The target is Ribonuclease P protein component 2, from the TACK group.

Target sequence: MPIRVKRRYIAVKIDSEATSSSKDFMKALWDSLIKLFGEYGASKTGATLIEYQDEEKTAIIRVFHKEVETVRAALATITKINDKPATAHVIKVSGTLRALKNKLKATKKRST

Starting minibinder sequence: QSIEELYNPAYLQKAKNLYESVDGSPEEIAEAEKYFEKLIDMAYDQAEIEDEAGNKKKADRYDNMGSNLYELRREFKQKLKQ

In silico complex, binder last:
């Protein structure tokens, strides 16, 4: 029987004046993970960027199911991305990518 | 063992009271934490199963249950730090 790897998805809103690249965001997250938990602890999270929307300033991060709080703590300690002030806020944690994509659409529906 | 068999509104209320009370023993709080963790994981796992099967409404219901329980646990943990 195959061992099924369980994953969770974290939708994140970045609060900053400047737009940041996906690379710079993930570096900030990775640096925070290493600072808080060491390289082994960071690697255990399986943190992977699934989606990044530059103009909406949103990201979806996939993590191993037991590492949600680890990655959430790391996100909470971000104060800069590429040396520019920024914070990250968790919008939703989900077991499906579909639920997060629907949530991000609803969050962004403020049309004129 | 299904999430419907594990989900117990009375125990959830007891666990909430333990998080809000300074009188709860470390062992009781740890048991409540494990119960929340298991219930949250089962809800999200069931949501994934239903989503893969094409059962969108069921998947959304279980995902919402998981998210609500996750946020409830976080709220209780924040109160313990006061």
């Amino acid at each position: 029987m195959p061992i099924r790897v369980k994953r969770r998805y974290i939708a994140v809103k970045i609060d900053s004046e400047a737009t940041s690249s996906s690379k710079d965001f993930m570096k900030a997250l990775w640096d925070s993970l290493i600072k808080l938990f060491g390289e082994y602890g960071a690697s255990k999270t399986g943190a992977t960027l699934i989606e990044y929307q530059d103009e909406e300033k949103t990201a979806i991060i996939r993590v191993f199911h037991k590492e949600v709080e680890t990655v959430r703590a790391a996100l909470a300690t971000i104060t800069k991305i590429n040396d520019k002030p920024a914070t990250a806020h968790v919008i939703k944690v989900s077991g499906t990518l579909r639920a997060l994509k629907n949530k991000l659409k609803a969050t962004k529906k403020r049309s004129t | 063992q299904s999430i419907e068999e594990l989900y117990n509104p009375a125990y959830l209320q007891k666990a909430k009271n333990l998080y809000e009370s300074v009188d709860g023993s470390p062992e009781e709080i740890a048991e409540a934490e494990k119960y929340f963790e298991k219930l949250i994981d089962m809800a999200y796992d069931q949501a994934e199963i239903e989503d893969e099967a094409g059962n969108k409404k069921k998947a959304d219901r279980y995902d919402n249950m998981g998210s609500n329980l996750y946020e409830l646990r976080r709220e209780f943990k924040q109160k313990l730090k006061q």

All structures here are modeled, and every effect on binding is a prediction rather than a measurement.

The first trial changes binder Asp63 to Val, and the predicted result is a setback. In the starting design, this aspartate on helix 3 forms a salt bridge with target Lys92, hydrogen bonds to target Ser94 and the backbone of Gly95, and rests against Ser94 and Ala99. A valine side chain can make none of those polar bonds, which may be why the variant cannot be placed reliably on the target. The starting design remains the incumbent.

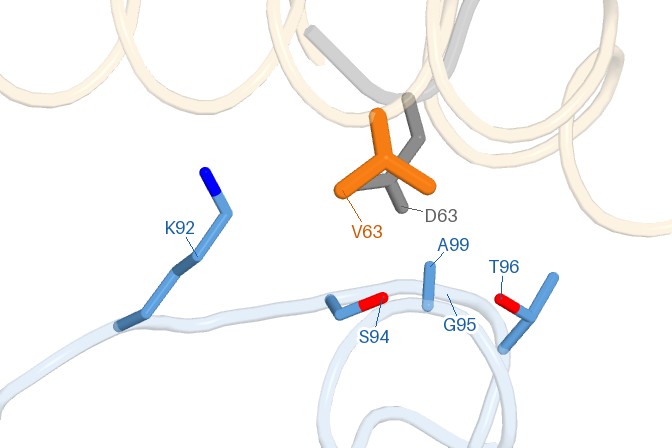
Binder Asp63 to Val, with the old side chain in gray, the new one in orange, and target Lys92, Ser94, Gly95, Thr96 and Ala99 in blue. Each close-up shows one of several predicted models, with close polar atoms joined by dashes; some don't hold up in repeat predictions, and the text doesn't count them.

Should binder Asp63 be changed to Ile, recognition of the target is expected to deteriorate. Again, no dependable binding arrangement emerges. Isoleucine offers more hydrophobic surface than valine, but that apparently cannot replace the carboxylate's bonds.

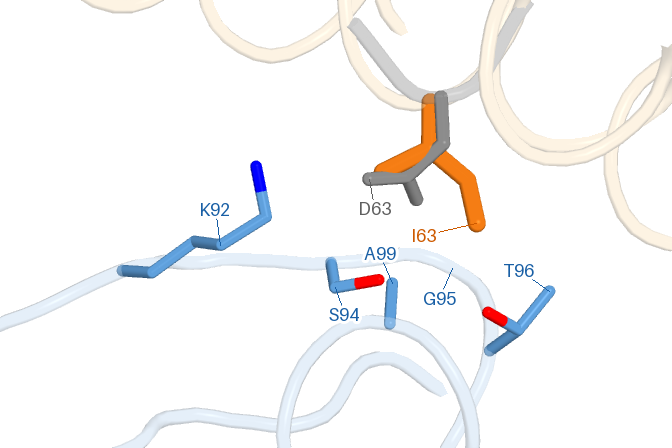
Binder Asp63 to Ile, laid onto the earlier design's pose, near target Lys92, Ser94, Gly95 and Ala99.

For the binder's Asp41 to Glu variant, the modeled interface binds about the same. The aspartate, on helix 2, makes a salt bridge with target Arg8, whereas the longer glutamate only grazes target Arg8 and His65. That bridge seems to contribute little, at least while the negative charge stays nearby. The mutation is not kept.

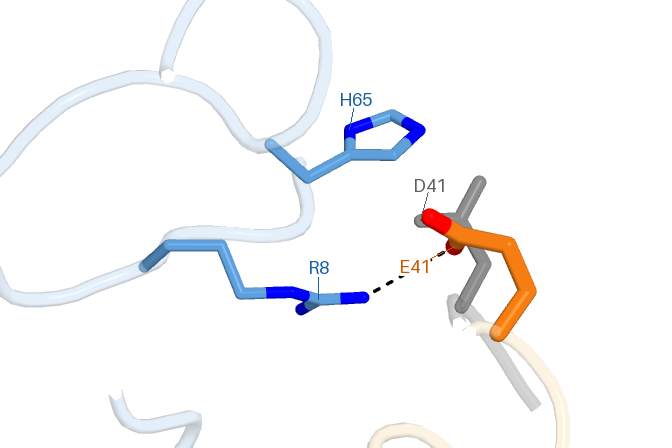
Binder Asp41 to Glu, beside target Arg8 and His65.

The prediction for binder Asp63 to Gln amounts to a setback. Glutamine can form hydrogen bonds, yet the contacts around target Ser94 and Gly95 give way to an uncertain placement of the binder. Since glutamine is both longer and uncharged, the site probably depends on aspartate's reach, its charge or both.

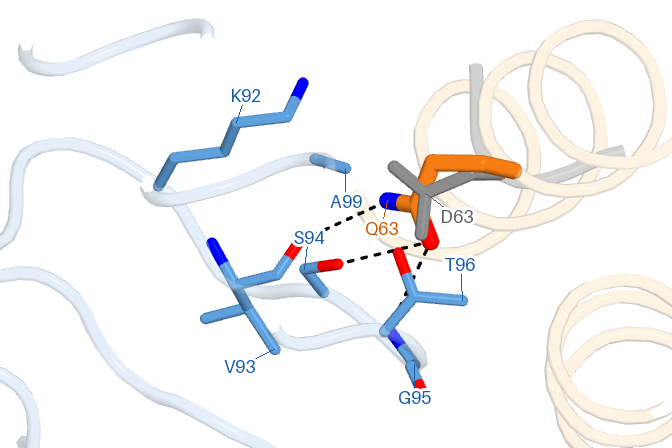
Binder Asp63 to Gln, with target Lys92 through Thr96 and Ala99.

Should the binder take Val22 to Ala and Lys56 to Tyr together, recognition is predicted to improve. Position 22 lies in a loop and has no lasting contact with the target before or after. On helix 3, Lys56 leans against target Arg98, and the tyrosine keeps that packing while adding a hydrogen bond through its own backbone. Binder Glu71 also gains a salt bridge with target Arg72. An aromatic ring plausibly suits an arginine neighbor better than another positive charge does, but the trial does not separate the two mutations. Both pass into the new incumbent.

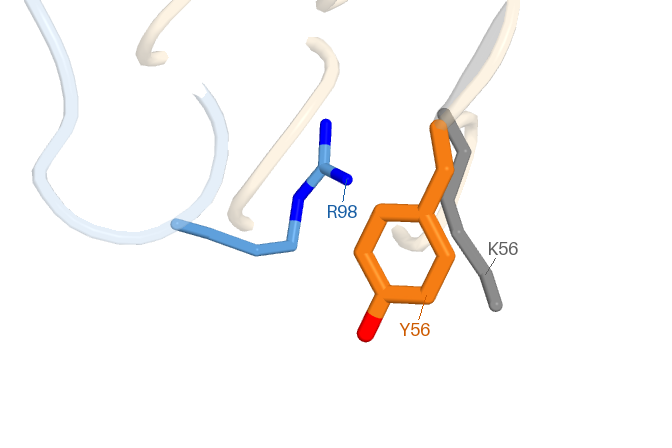
Binder Lys56 to Tyr, beside target Arg98.

With binder Ser67 changed to Pro, the interface is computed to bind far worse. The serine hydrogen bonds to the backbone of target Val93, while the proline variant finds no convincing position on the target. Proline removes the hydroxyl and is likely to distort helix 3, and either effect could account for the loss.

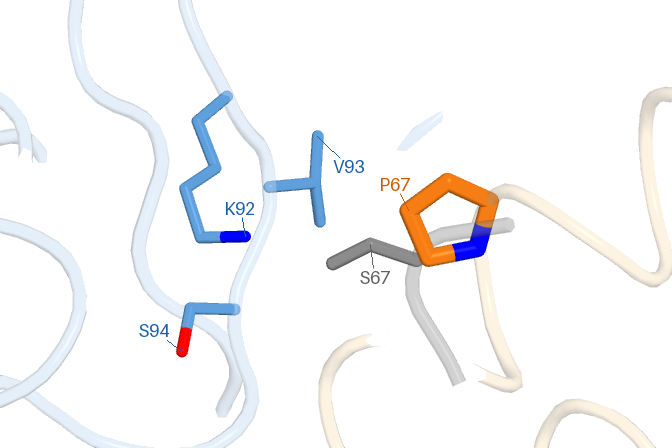
Binder Ser67 to Pro, near target Lys92, Val93 and Ser94.

Binder Asp63 to Gln, now made in the incumbent carrying Ala22 and Tyr56, is a large predicted setback. Here the aspartate shows no salt bridge with target Lys92, though it still bonds to target Ser94 and the Gly95 backbone. Glutamine again leaves the complex poorly defined, suggesting that aspartate's value goes beyond that one charge pair.

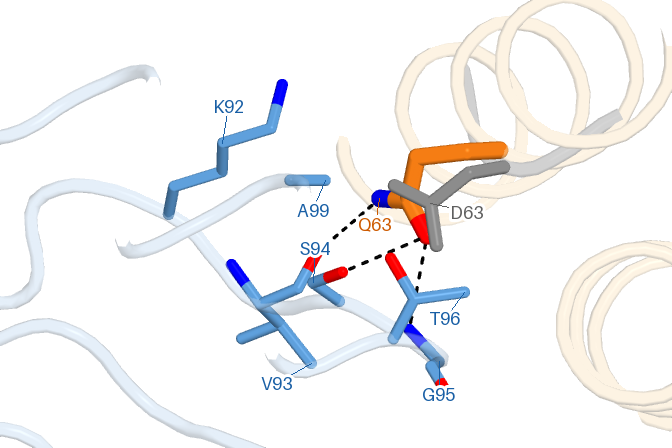
Binder Asp63 to Gln in the Tyr56 background, with target Lys92 through Thr96 and Ala99.

Should binder Asn64 be changed to Glu, predicted recognition continues essentially unaltered. The asparagine, on helix 3, only brushes target Lys92 and Lys103, and the glutamate brushes Lys103 alone. An acid near these lysines looks complementary, but no salt bridge forms, and the incumbent stands.

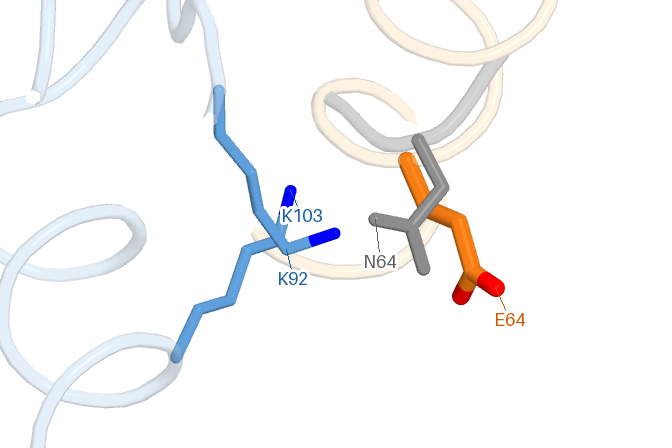
Binder Asn64 to Glu, near target Lys92 and Lys103.

For the binder's Tyr44 to Ser variant, the modeled interface binds far worse. From helix 2, the tyrosine lies against target Arg8, Ser94 and Gly95 and hydrogen bonds to the backbone of Val93. Serine keeps a hydroxyl but is probably much too short to cover that surface, and the variant yields no trustworthy complex.

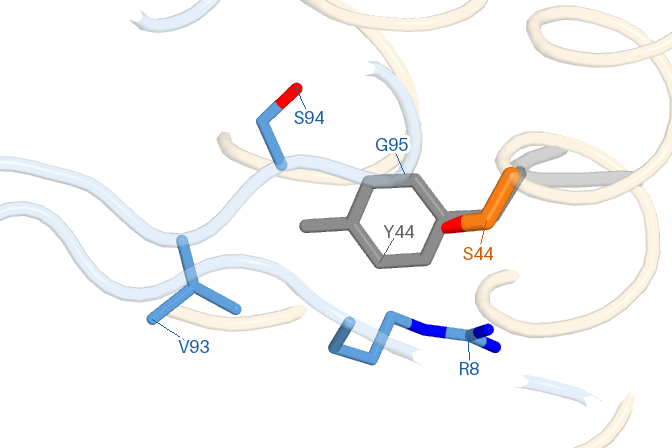
Binder Tyr44 to Ser, with target Arg8, Val93, Ser94 and Gly95.

In summary, binder Arg74 to Tyr is predicted to be a neutral change. The arginine, on helix 3, packs against target Glu69 and Arg72, forming a salt bridge with the first while sitting close to the like charge of the second. Tyrosine retains only the packing on Arg72. Meanwhile, target Glu69 gains packing and a salt bridge from binder Lys77 and loses its hydrogen bond with binder Tyr70. These shifts may roughly cancel, and the incumbent keeps Arg74.

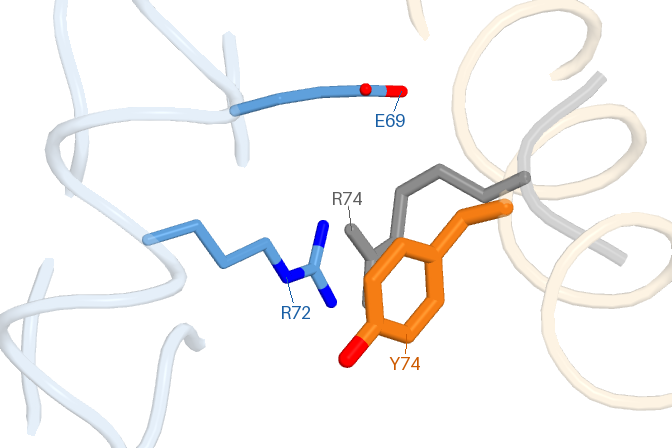
Binder Arg74 to Tyr, beside target Glu69 and Arg72.

Should binder Glu48 be changed to Lys, recognition is expected to improve. The glutamate, on helix 2, forms a salt bridge with target Arg4, whereas the lysine makes only glancing contact with target Thr96. The contacts do not explain the gain, and they show that a modeled salt bridge is not always worth preserving. Lys48 joins the incumbent.

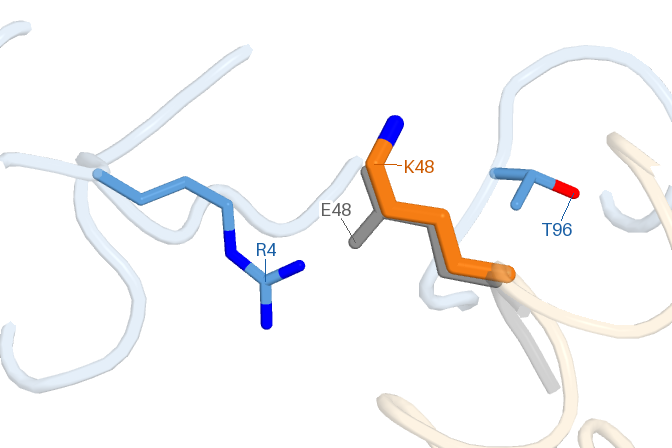
Binder Glu48 to Lys, with target Arg4 and Thr96.

For the variant combining binder Asp63 to Ser and Arg74 to Gln, computed binding is far worse. In the incumbent, Asp63 bonds to target Ser94 and Gly95 and now pairs with target Lys103, while Arg74 pairs with target Glu69. With both charges removed, the binder's placement becomes unreliable. The earlier trials make the loss of Asp63 a reasonable suspect, but neither mutation is tested alone.

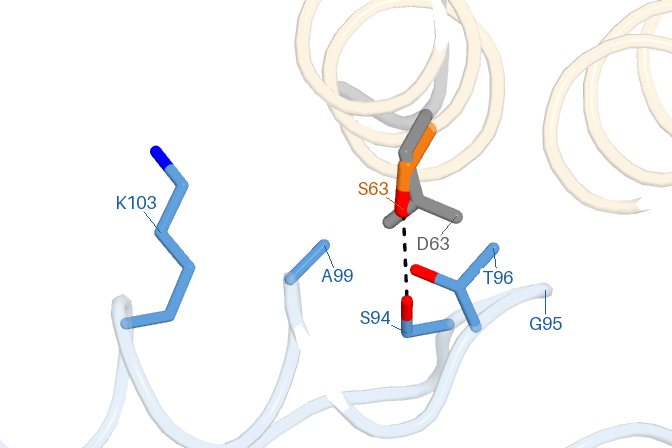
Binder Asp63 to Ser, near target Ser94, Gly95, Thr96, Ala99 and Lys103.

The verdict on binder Tyr56 to Pro is a predicted setback. Proline still touches target Arg98, as tyrosine does, but binder Asp51 loses its packing on that arginine and binder Asp63 loses its salt bridge with target Lys103. A new hydrogen bond from binder Asn64 to target Lys92 apparently does not compensate. Losing the aromatic ring or constraining the backbone may alter how helix 3 sits.

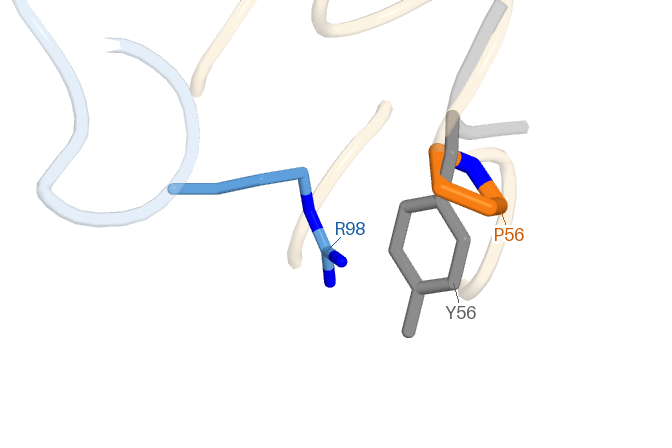
Binder Tyr56 to Pro, beside target Arg98.

Should binder Tyr44 be changed to His, recognition is predicted to deteriorate sharply. Histidine preserves the packing on target Arg8, Ser94 and Gly95, and adds contact with Val93 and a hydrogen bond to its backbone. Binder Asp41 and Asp45 gain salt bridges with target Lys6 and Arg8, respectively, and binder Asp63 switches from target Lys103 to Lys92. These contacts do not account for so large a loss, though a need for tyrosine's larger ring would fit the serine result too.

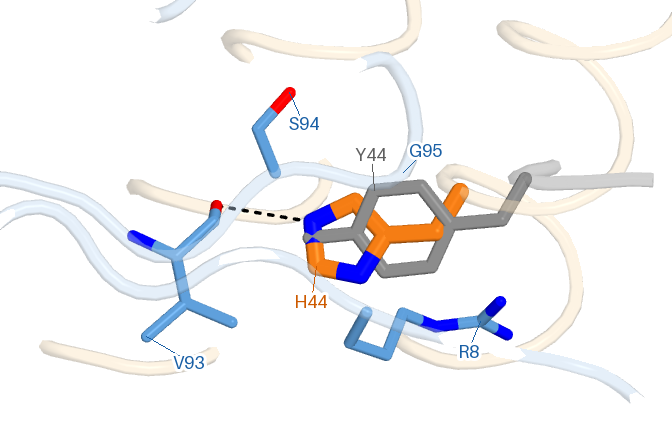
Binder Tyr44 to His, with target Arg8, Val93, Ser94 and Gly95.

For the binder's Arg74 to Lys variant, the interface is expected to bind far worse. Lysine conserves the charge but holds no stable contact with the target, giving up both Glu69 and Arg72. Binder Arg73 picks up a salt bridge with target Glu69, and binder Tyr44 adds packing on target Val93, without rescuing the result. Because tyrosine is tolerated at position 74, a broad, flat group against target Arg72 may matter more than positive charge.

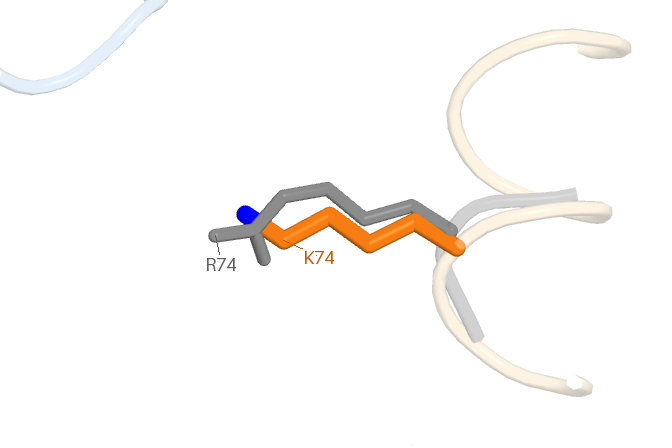
Binder Arg74 to Lys, with the old binder laid onto the new pose and no target residue close enough to be drawn.

Binder Ala59 to Met comes out as a predicted improvement. The alanine, on helix 3, scarcely reaches target Arg98, while methionine settles against target Thr96, Arg98 and Ala99. Its long, flexible, nonpolar side chain probably fills space that alanine leaves open. Binder Tyr56 also gains a hydrogen bond to target Arg98, although binder Glu71 loses its salt bridge with target Arg72. Met59 is carried forward.

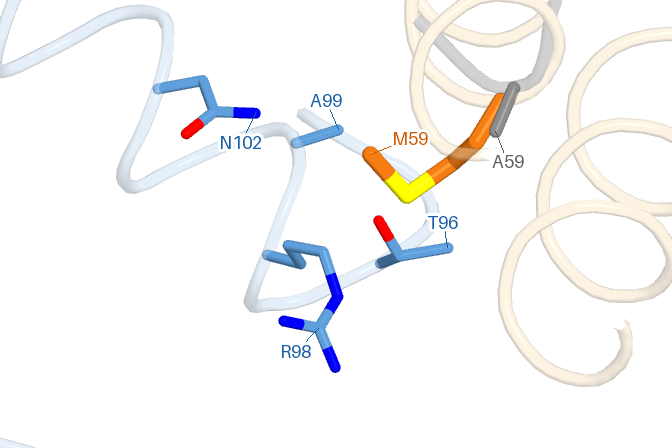
Binder Ala59 to Met, with target Thr96, Arg98, Ala99 and Asn102.

The best design overall combines Val22 to Ala, Glu48 to Lys, Lys56 to Tyr and Ala59 to Met. It is predicted to bind far better than the starting design, and its interface is modeled with confidence.

Final sequence: QSIEELYNPAYLQKAKNLYESADGSPEEIAEAEKYFEKLIDMAYDQAKIEDEAGNYKKMDRYDNMGSNLYELRREFKQKLKQ

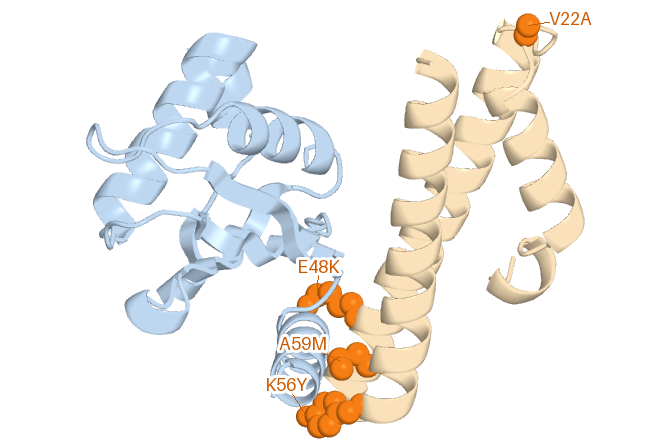
The whole final complex, with the target in pale blue, the binder in pale orange and the side chains that differ from the start as orange spheres.

The predictions favor a binder anchored on the target's Val93 to Gly95 stretch by a tyrosine at position 44, an aspartate at 63 and a serine at 67, although that serine is compared only with proline. Around target Arg98, they favor a long nonpolar side chain at binder position 59 and probably an aromatic one at 56, whose benefit is not separated from that of Ala22. At target Glu69 and Arg72, binder Tyr70 supplies packing and hydrogen bonds but is never varied, and position 74 does about equally well with arginine or tyrosine. Lysine is preferred to glutamate at binder position 48 for reasons that remain unclear, while glutamate at 41 or 64 makes little difference. The predictions argue against replacing binder Asp63 with a hydrophobic or neutral polar residue, shrinking Tyr44, putting proline into helix 3, and treating lysine as a stand-in for Arg74.